A phenylalanine on a helix of the target, with valines and leucines for neighbours, offered a binder a nonpolar surface bordered by charged side chains. The target was a HigA family addiction module antidote protein from Luteitalea sp., and the binder an 83-residue miniprotein with three helices. No affinity was measured here; all structures and outcomes are computed predictions.

Target sequence: MPTKSKSRTTTTTGKLVTVRAVQPGNILRHDVLDPLGLTQTAAATRLRVPVQTVNQIVRGKRAISAEMALKLERAFEVSAEFWLRLQSDWDLQQARERASQAA

Starting binder: PPPPSLSELIRYFYYFLQRANGILVDDDDDDDDYYYYLNIIKIFLDYLRNHPAISPLSAAILSRMFRRYYKKLKKALKKRRRR

A model of the two together, with the target as the first chain:
């Protein structure tokens, strides 16, 4: 019997569903950059960061810091709080999965 | 009832993302879960279209995100029903 470390919550209909954090870089790429037609290089220029920083965030290799979250808010008008909540929940989920596998 | 604040709306989108992602990642085998979130997306898209208090850029980005998840949920549901 597999033991799940996933968070679960109840829907308004009383159903139990799994909560799965999203990788924040996927949201940045698919929901911000792509719809605006921005390459990673153009995004990096607009954010005033190296293109490698944008690439690493998109790939999930670098976390969105509070400073980066503020830059995203200024450039794209999506609150810094949103980015930090996504990142925090992603980090927590990854940590829980590591802990569950080590047990 | 008063419209949700921007902060409340962002919290609702955040809650939605995690739950929809859970259904897609875990390949949920209950069609009602898919219909539930498809209906929630329709409600959010209608709200974003009809609520001018949210900036046009924020509304466009959030609407694009919900439409992308709508397509994912619809595709997953269609695939399941054809099996």
């Amino acid at each position: 019997m597999p033991t799940k470390s996933k968070s679960r919550t109840t829907t308004t209909t009383g159903k139990l569903v799994t909560v799965r954090a999203v990788q924040p870089g996927n949201i940045l790429r698919h929901d911000v950059l792509d719809p605006l037609g921005l390459t990673q290089t153009a995004a990096a220029t607009r954010l005033r960061v190296p293109v490698q920083t944008v690439n690493q965030i998109v790939r999930g290799k670098r976390a969105i810091s509070a400073e980066m979250a503020l830059k995203l808010e200024r450039a794209f008008e999506v609150s810094a709080e949103f980015w930090l909540r996504l990142q925090s929940d992603w980090d927590l989920q990854q940590a829980r999965e590591r802990a569950s596998q080590a047990a | 009832p008063p419209p949700p604040s921007l902060s409340e709306l962002i919290r609702y989108f955040y809650y939605f993302l995690q739950r929809a992602n859970g259904i897609l990642v875990d390949d949920d085998d209950d069609d009602d879960d898919y219909y539930y979130y498809l209906n929630i997306i329709k409600i959010f898209l209608d709200y974003l279209r009809n609520h001018p208090a949210i900036s046009p850029l924020s509304a466009a980005i959030l609407s694009r995100m919900f439409r992308r998840y709508y397509k994912k949920l619809k595709k997953a549901l269609k695939k399941r029903r054809r099996r």

In the starting model, the binder's first helix lay against target F82, L86 and V22, and its third against target F76, V78 and D31. Each variant was compared with the parent sequence, meaning the best design up to that point.

Against the target, the I10Y variant was predicted to perform far better than the parent sequence. In the first helix, isoleucine had packed only against target F82, whereas tyrosine also reached V78 and S79. The larger, flat side chain probably covered more of this nonpolar patch. Binder L6 and R11 also came to rest on target E77 and R85, respectively. I10Y was carried forward.

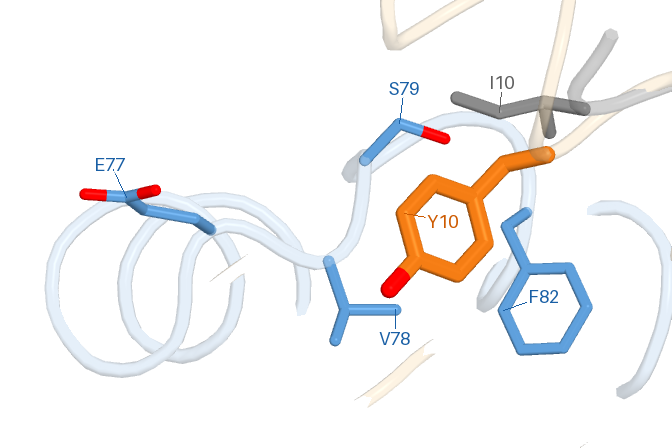
I10Y beside target V78, S79 and F82, with the old side chain gray, the new one orange and target residues blue. Each close-up shows one of several predicted models, with close polar atoms joined by dashes; the discussion ignores those that don't recur across predictions.

The predicted effect of L57G was, in a word, worse. This third-helix leucine had packed against target L36, F76 and E77, and glycine kept no lasting contact. Lost packing and glycine's poor support for a helix were both plausible causes.

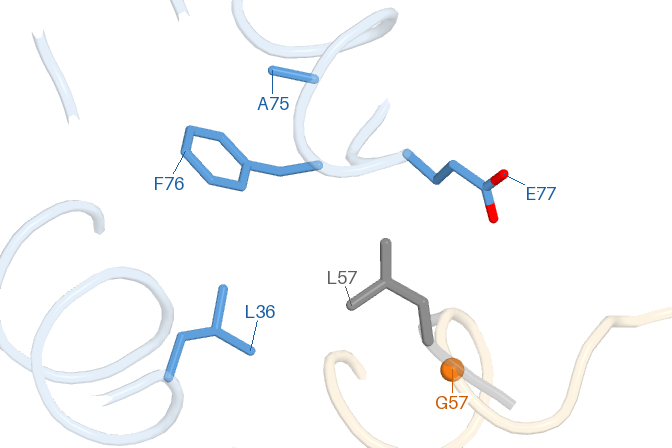
L57G with target L36, F76 and E77.

Predicted affinity for the L6R variant fell sharply. Leucine, early in the first helix, had rested on target E77, and with arginine the complex could not be modelled reliably. A positive charge near glutamate might have seemed attractive, but the site may have needed a compact nonpolar group.

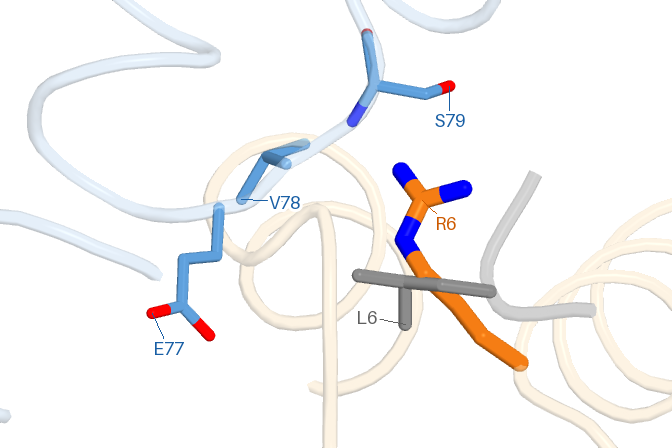
L6R laid onto the parent pose, near target E77, V78 and S79.

The variant combining Q18F, I61V and M65A was expected to bind far less avidly than the parent sequence, and its placement was uncertain. Binder Q18 had packed on target V19 and hydrogen-bonded to D89 and the R20 backbone. In the third helix, I61 had covered target F76 and V78, and M65 had touched D31. Shortening both may have hollowed the interface, though the phenylalanine could equally have been responsible.

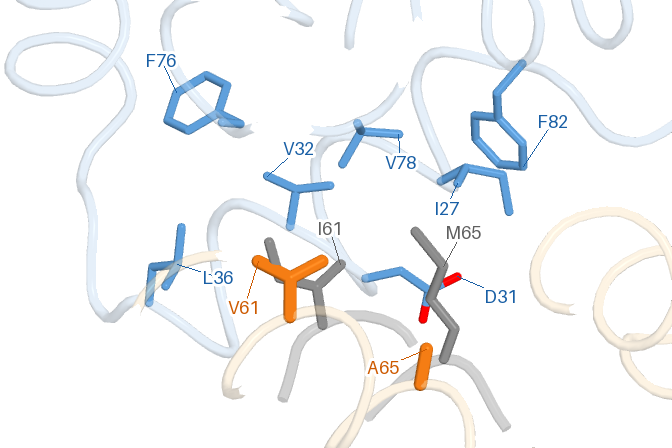
I61V and M65A among target D31, F76, V78 and F82.

Introducing L17A and D26R into the binder decreased its predicted affinity. Alanine in the first helix only grazed target V22, on which leucine had packed. In the following loop, arginine preserved aspartate's packing and hydrogen bond with target T18 but lost the salt bridge to R20. Either loss might have outweighed the contacts gained elsewhere, including a salt bridge from binder D33 to target K15.

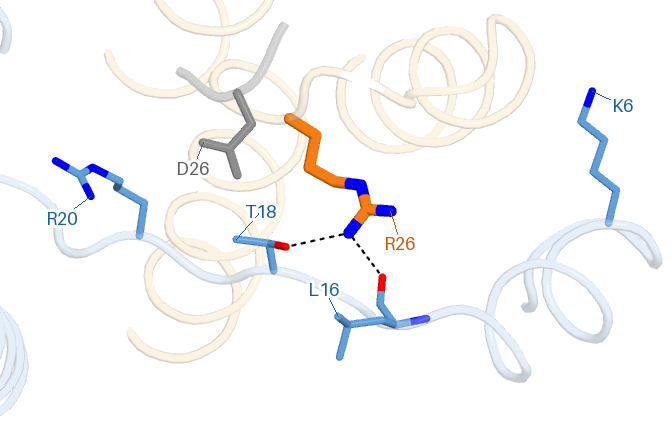
D26R near target K6, T18 and R20.

Following L17F, D30E and D33E, the complex showed greatly impaired predicted binding, with no dependable arrangement. Binder L17 had packed on target V22, the loop residue D30 had formed a salt bridge with target K15, and second-helix D33 had been peripheral. Since both acidic substitutions conserved charge, crowding by phenylalanine was a reasonable but untested explanation.

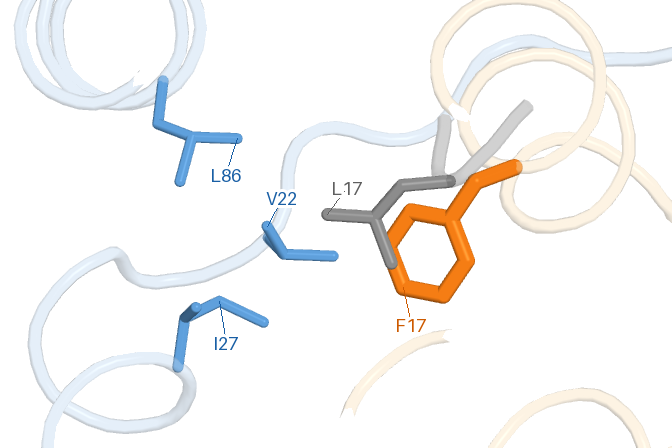
L17F superimposed on the parent pose, with target V22, I27 and L86.

The S7T variant performed on par with the parent sequence in the prediction. Serine and threonine alike only brushed target S79 and E81 from the first helix, so the added methyl group apparently had little to engage. Binder R11 and D26 lost some packing without evident cost, and serine was retained.

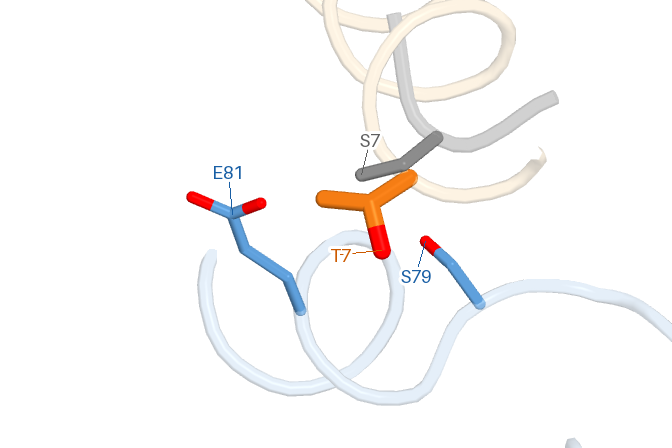
S7T next to target S79 and E81.

For L17E, Q18M and D33E together, the computed verdict was much worse, and no trustworthy complex emerged. Glutamate put a charge where binder L17 had met target V22, while methionine removed the Q18 amide that could bond to target D89. Binder D33 had hardly been in contact. Burying a carboxylate against valine would be costly, although that substitution was not tested alone.

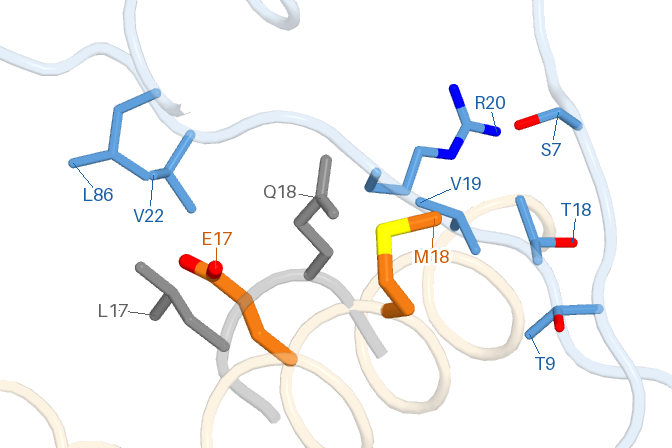
L17E and Q18M placed on the parent pose, near target V19, R20, V22 and L86.

Predicted affinity for the N21E variant stayed about the same. This first-helix asparagine had hydrogen-bonded to the backbone of target R20 and A21 and packed on R20 and V22; glutamate kept only the V22 contact. The bonds may have been worth little more than bonds to water. The substitution was not kept.

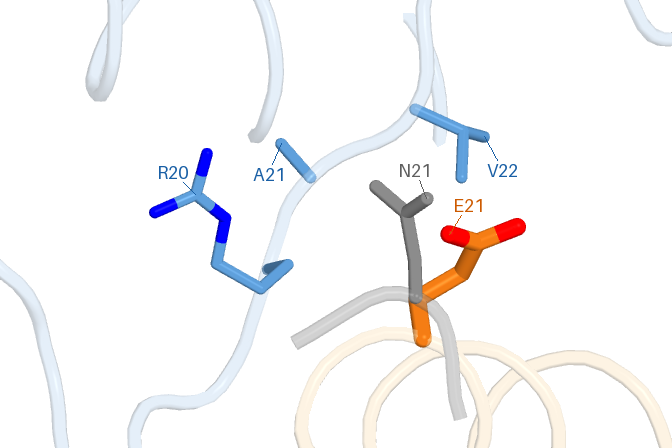
N21E alongside target R20, A21 and V22.

The variant carrying Y10I, R11Q and I23A was predicted to bind much more weakly than the parent sequence, and could not be positioned with confidence. It gave up the tyrosine that spanned target V78, S79 and F82. Binder R11 had packed on target R85 despite their like charges, and binder I23 had scarcely reached target T18. Given the earlier effect of I10Y alone, its reversal probably contributed.

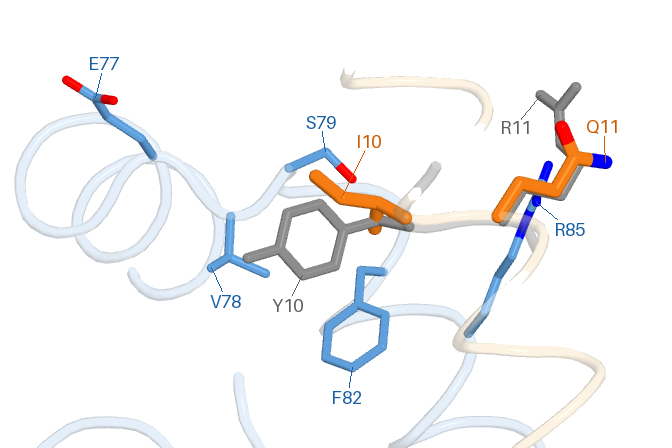
Y10I and R11Q with target V78, S79, F82 and R85.

Introducing G22V, S58P and Y69H greatly decreased predicted affinity and left the binding mode unresolved. Binder G22 had only skimmed target T18 and R20, and binder Y69 had been similarly marginal at target V22. Binder S58 had hydrogen-bonded to target E77. Proline could not make that bond and may have distorted the third helix, though its effect was not separated from the others.

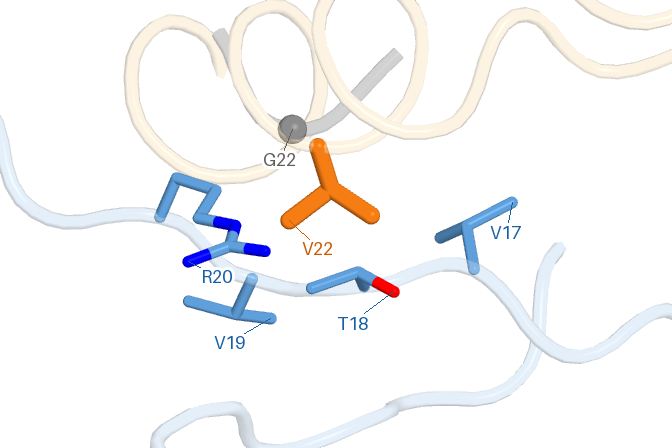
G22V overlaid on the parent pose, beside target T18, V19 and R20.

Following Q18L, L57E and R64S, the complex showed greatly improved predicted binding. Binder L18 still packed on target V19, without glutamine's hydrogen bonds. E57 left target F76 and E77 but stayed against L36 and formed a salt bridge with R46. Where binder R64 had only packed on target P35, serine also lay against D31 and hydrogen-bonded to it and to the H30 backbone. Binder I61 exchanged target F76 for V32 and L36, and M65 reached target F82. The third helix seemed better seated, although no single substitution could be credited. All three entered the parent sequence.

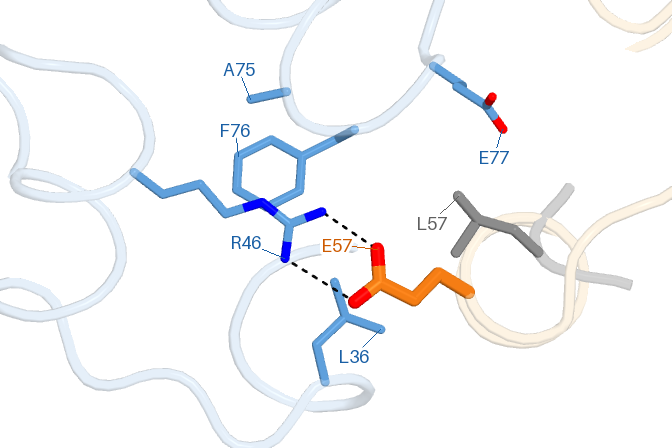
L57E among target L36, R46, F76 and E77.

Against the target, the variant with G22S and S58A was predicted to outperform the parent sequence. Binder position 22 remained marginal, grazing target V17, while A58 packed on target E77 in place of serine's hydrogen bond. The binder shifted, returning I61 to target F76 and bringing M65 onto I27. Both new residues favor a helix more than those they replaced, which may have helped this fit. Both were carried forward.

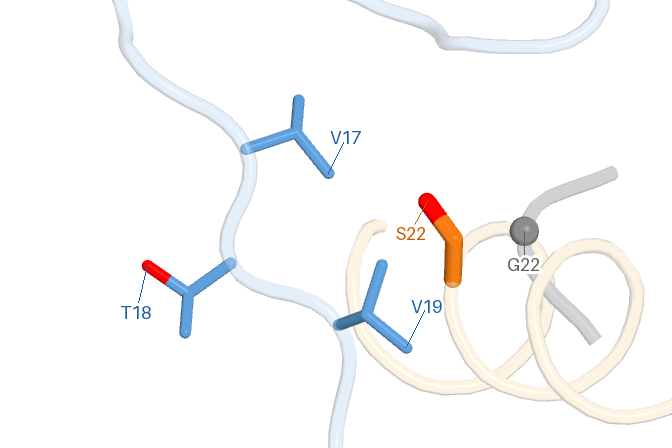
G22S close to target V17, T18 and V19.

The predicted effect of Y14E, V25E and M65I was, in a word, neutral. In the first helix, Y14 had packed on target F82, R85 and L86 and hydrogen-bonded to D89. Glutamate kept F82 and R85 but set a like charge beside D89. Binder E25 packed on target R20 as valine had, and I65 kept methionine's contacts while adding a backbone hydrogen bond to target D31. As the binder shifted, gains at target S79 and R85 may have offset losses at E77 and L36. The parent sequence stood.

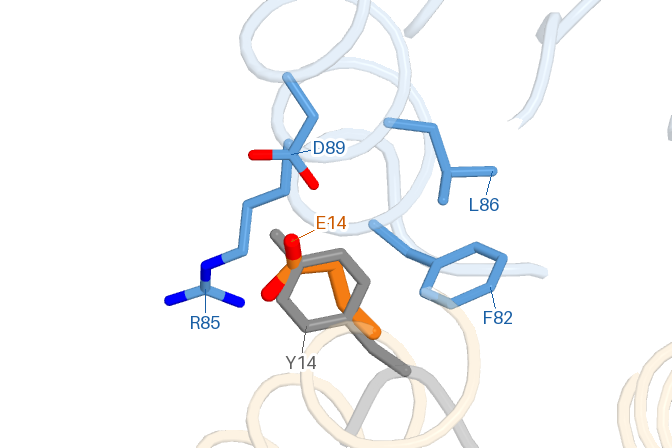
Y14E facing target F82, R85, L86 and D89.

Predicted affinity for the Y14S variant was essentially unchanged. The binder took a different pose, in which serine packed on target S79 and hydrogen-bonded to its backbone, replacing all of tyrosine's contacts. The ring therefore appeared dispensable when the binder could settle elsewhere, but serine offered no advantage and was not kept.

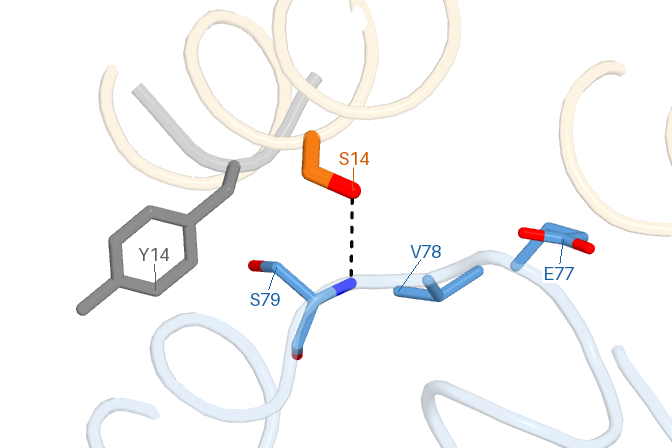
Y14S with target E77, V78 and S79, the old binder laid onto the new pose.

The variant with L17P and R19E was expected to bind far less avidly than the parent sequence, and yielded no credible pose. Binder L17 had packed on target V22 and L86, while binder R19 had sat near the like charge of target R8. Reversing that charge looked reasonable, but proline within the first helix probably disrupted both backbone and packing.

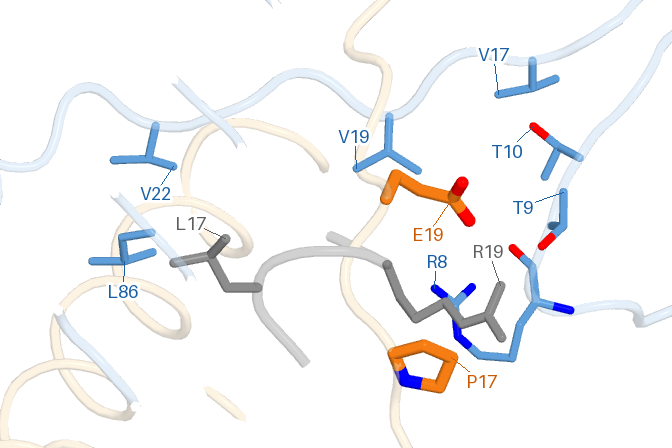
L17P and R19E mapped onto the parent pose, near target R8, V22 and L86.

Introducing Y14E and M65I decreased the binder's predicted affinity. In a different pose, E14 abandoned tyrosine's partners to pack on target S79 and bond to its backbone. I65 kept target I27, D31 and F82 and added V78. The same pair had been neutral alongside V25E, suggesting that binder E25 compensated, although the contacts did not show how.

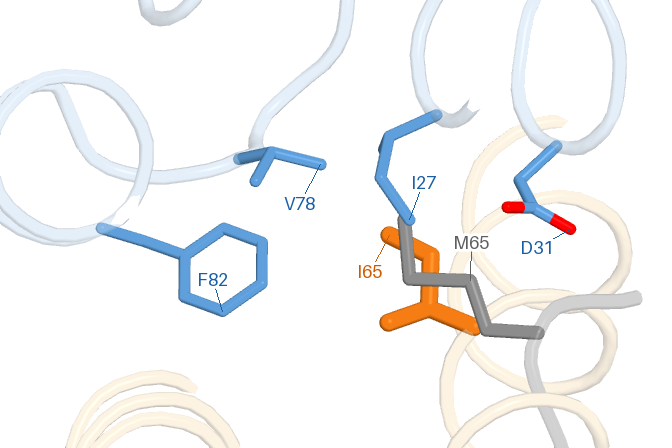
M65I among target I27, D31, V78 and F82.

Following Y14E and S22G, the complex showed severely impaired predicted binding. Binder E14 traded tyrosine's packing and hydrogen bond for a salt bridge with target R85, and position 22 stayed peripheral. The binder shifted and made some new contacts, but its L6, Y10 and L17 lost their hold on target E77, F82 and V22, respectively. The salt bridge apparently could not pay for this rearrangement, to which the more flexible glycine may have contributed.

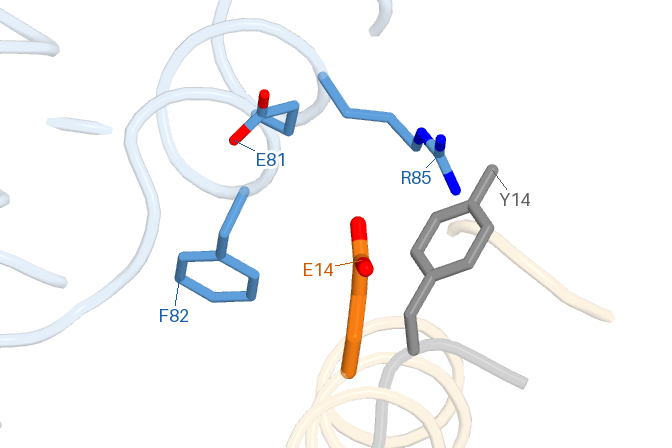
Y14E near target E81, F82 and R85, with the old binder superimposed on the new pose.

Against the target, the variant with V25E and E57L was predicted to perform far worse than the parent sequence. Binder position 25 still packed on target R20. L57 returned to target F76 and E77, giving up L36 and the salt bridge to R46. In the shifted pose, binder I61 lost target V32 and L36, and N21 lost its bond to the target R20 backbone. Since V25E had been tolerated in another combination, the loss of E57 was the likelier cause.

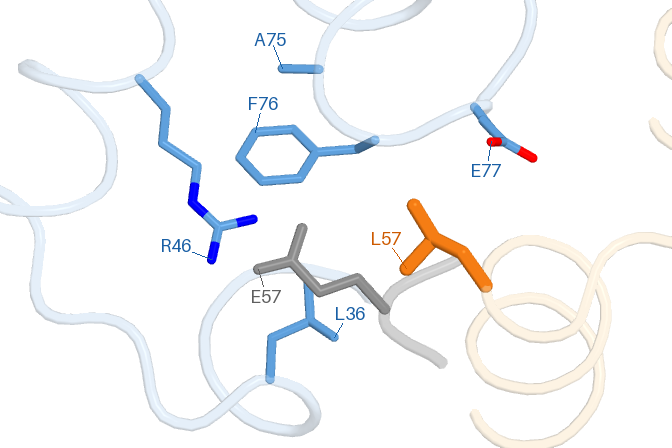
E57L with target L36, R46, F76 and E77.

The best design overall carried I10Y, Q18L, G22S, L57E, S58A and R64S. It was predicted to bind far better than the starting binder, through a confidently modelled interface.

Final binder: PPPPSLSELYRYFYYFLLRANSILVDDDDDDDDYYYYLNIIKIFLDYLRNHPAISPEAAAILSSMFRRYYKKLKKALKKRRRR

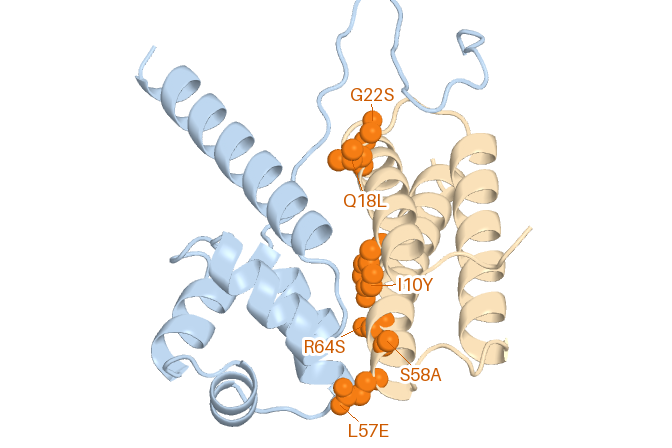
The whole final complex, with the target pale blue, the binder pale orange and side chains that differ from the start as orange spheres.

The predictions favored broad nonpolar coverage from two binder helices. On the first, the clearest preference was for tyrosine at position 10, over target V78 and F82. Leucine suited position 6, against target E77, and position 17, against V22 and L86, although the latter was only changed in combinations. Binder Y14 packed extensively but could give way to serine, and positions 7 and 21 tolerated the substitutions tried. On the third helix, binder I61 covered target V32, L36, F76 and V78, and M65 covered I27 and F82, with a small A58 against target E77.

Around this core, the favored design matched the target's polar groups, with an acidic residue at binder position 57 for target R46, a small hydroxyl at 64 for D31 and the H30 backbone, and R68 paired with D31. The predictions argued against arginine at binder position 6 and glycine at 57 and, less directly, against proline in the contacting helices, a charge or change of size at 17, and salt bridges gained at the expense of core packing.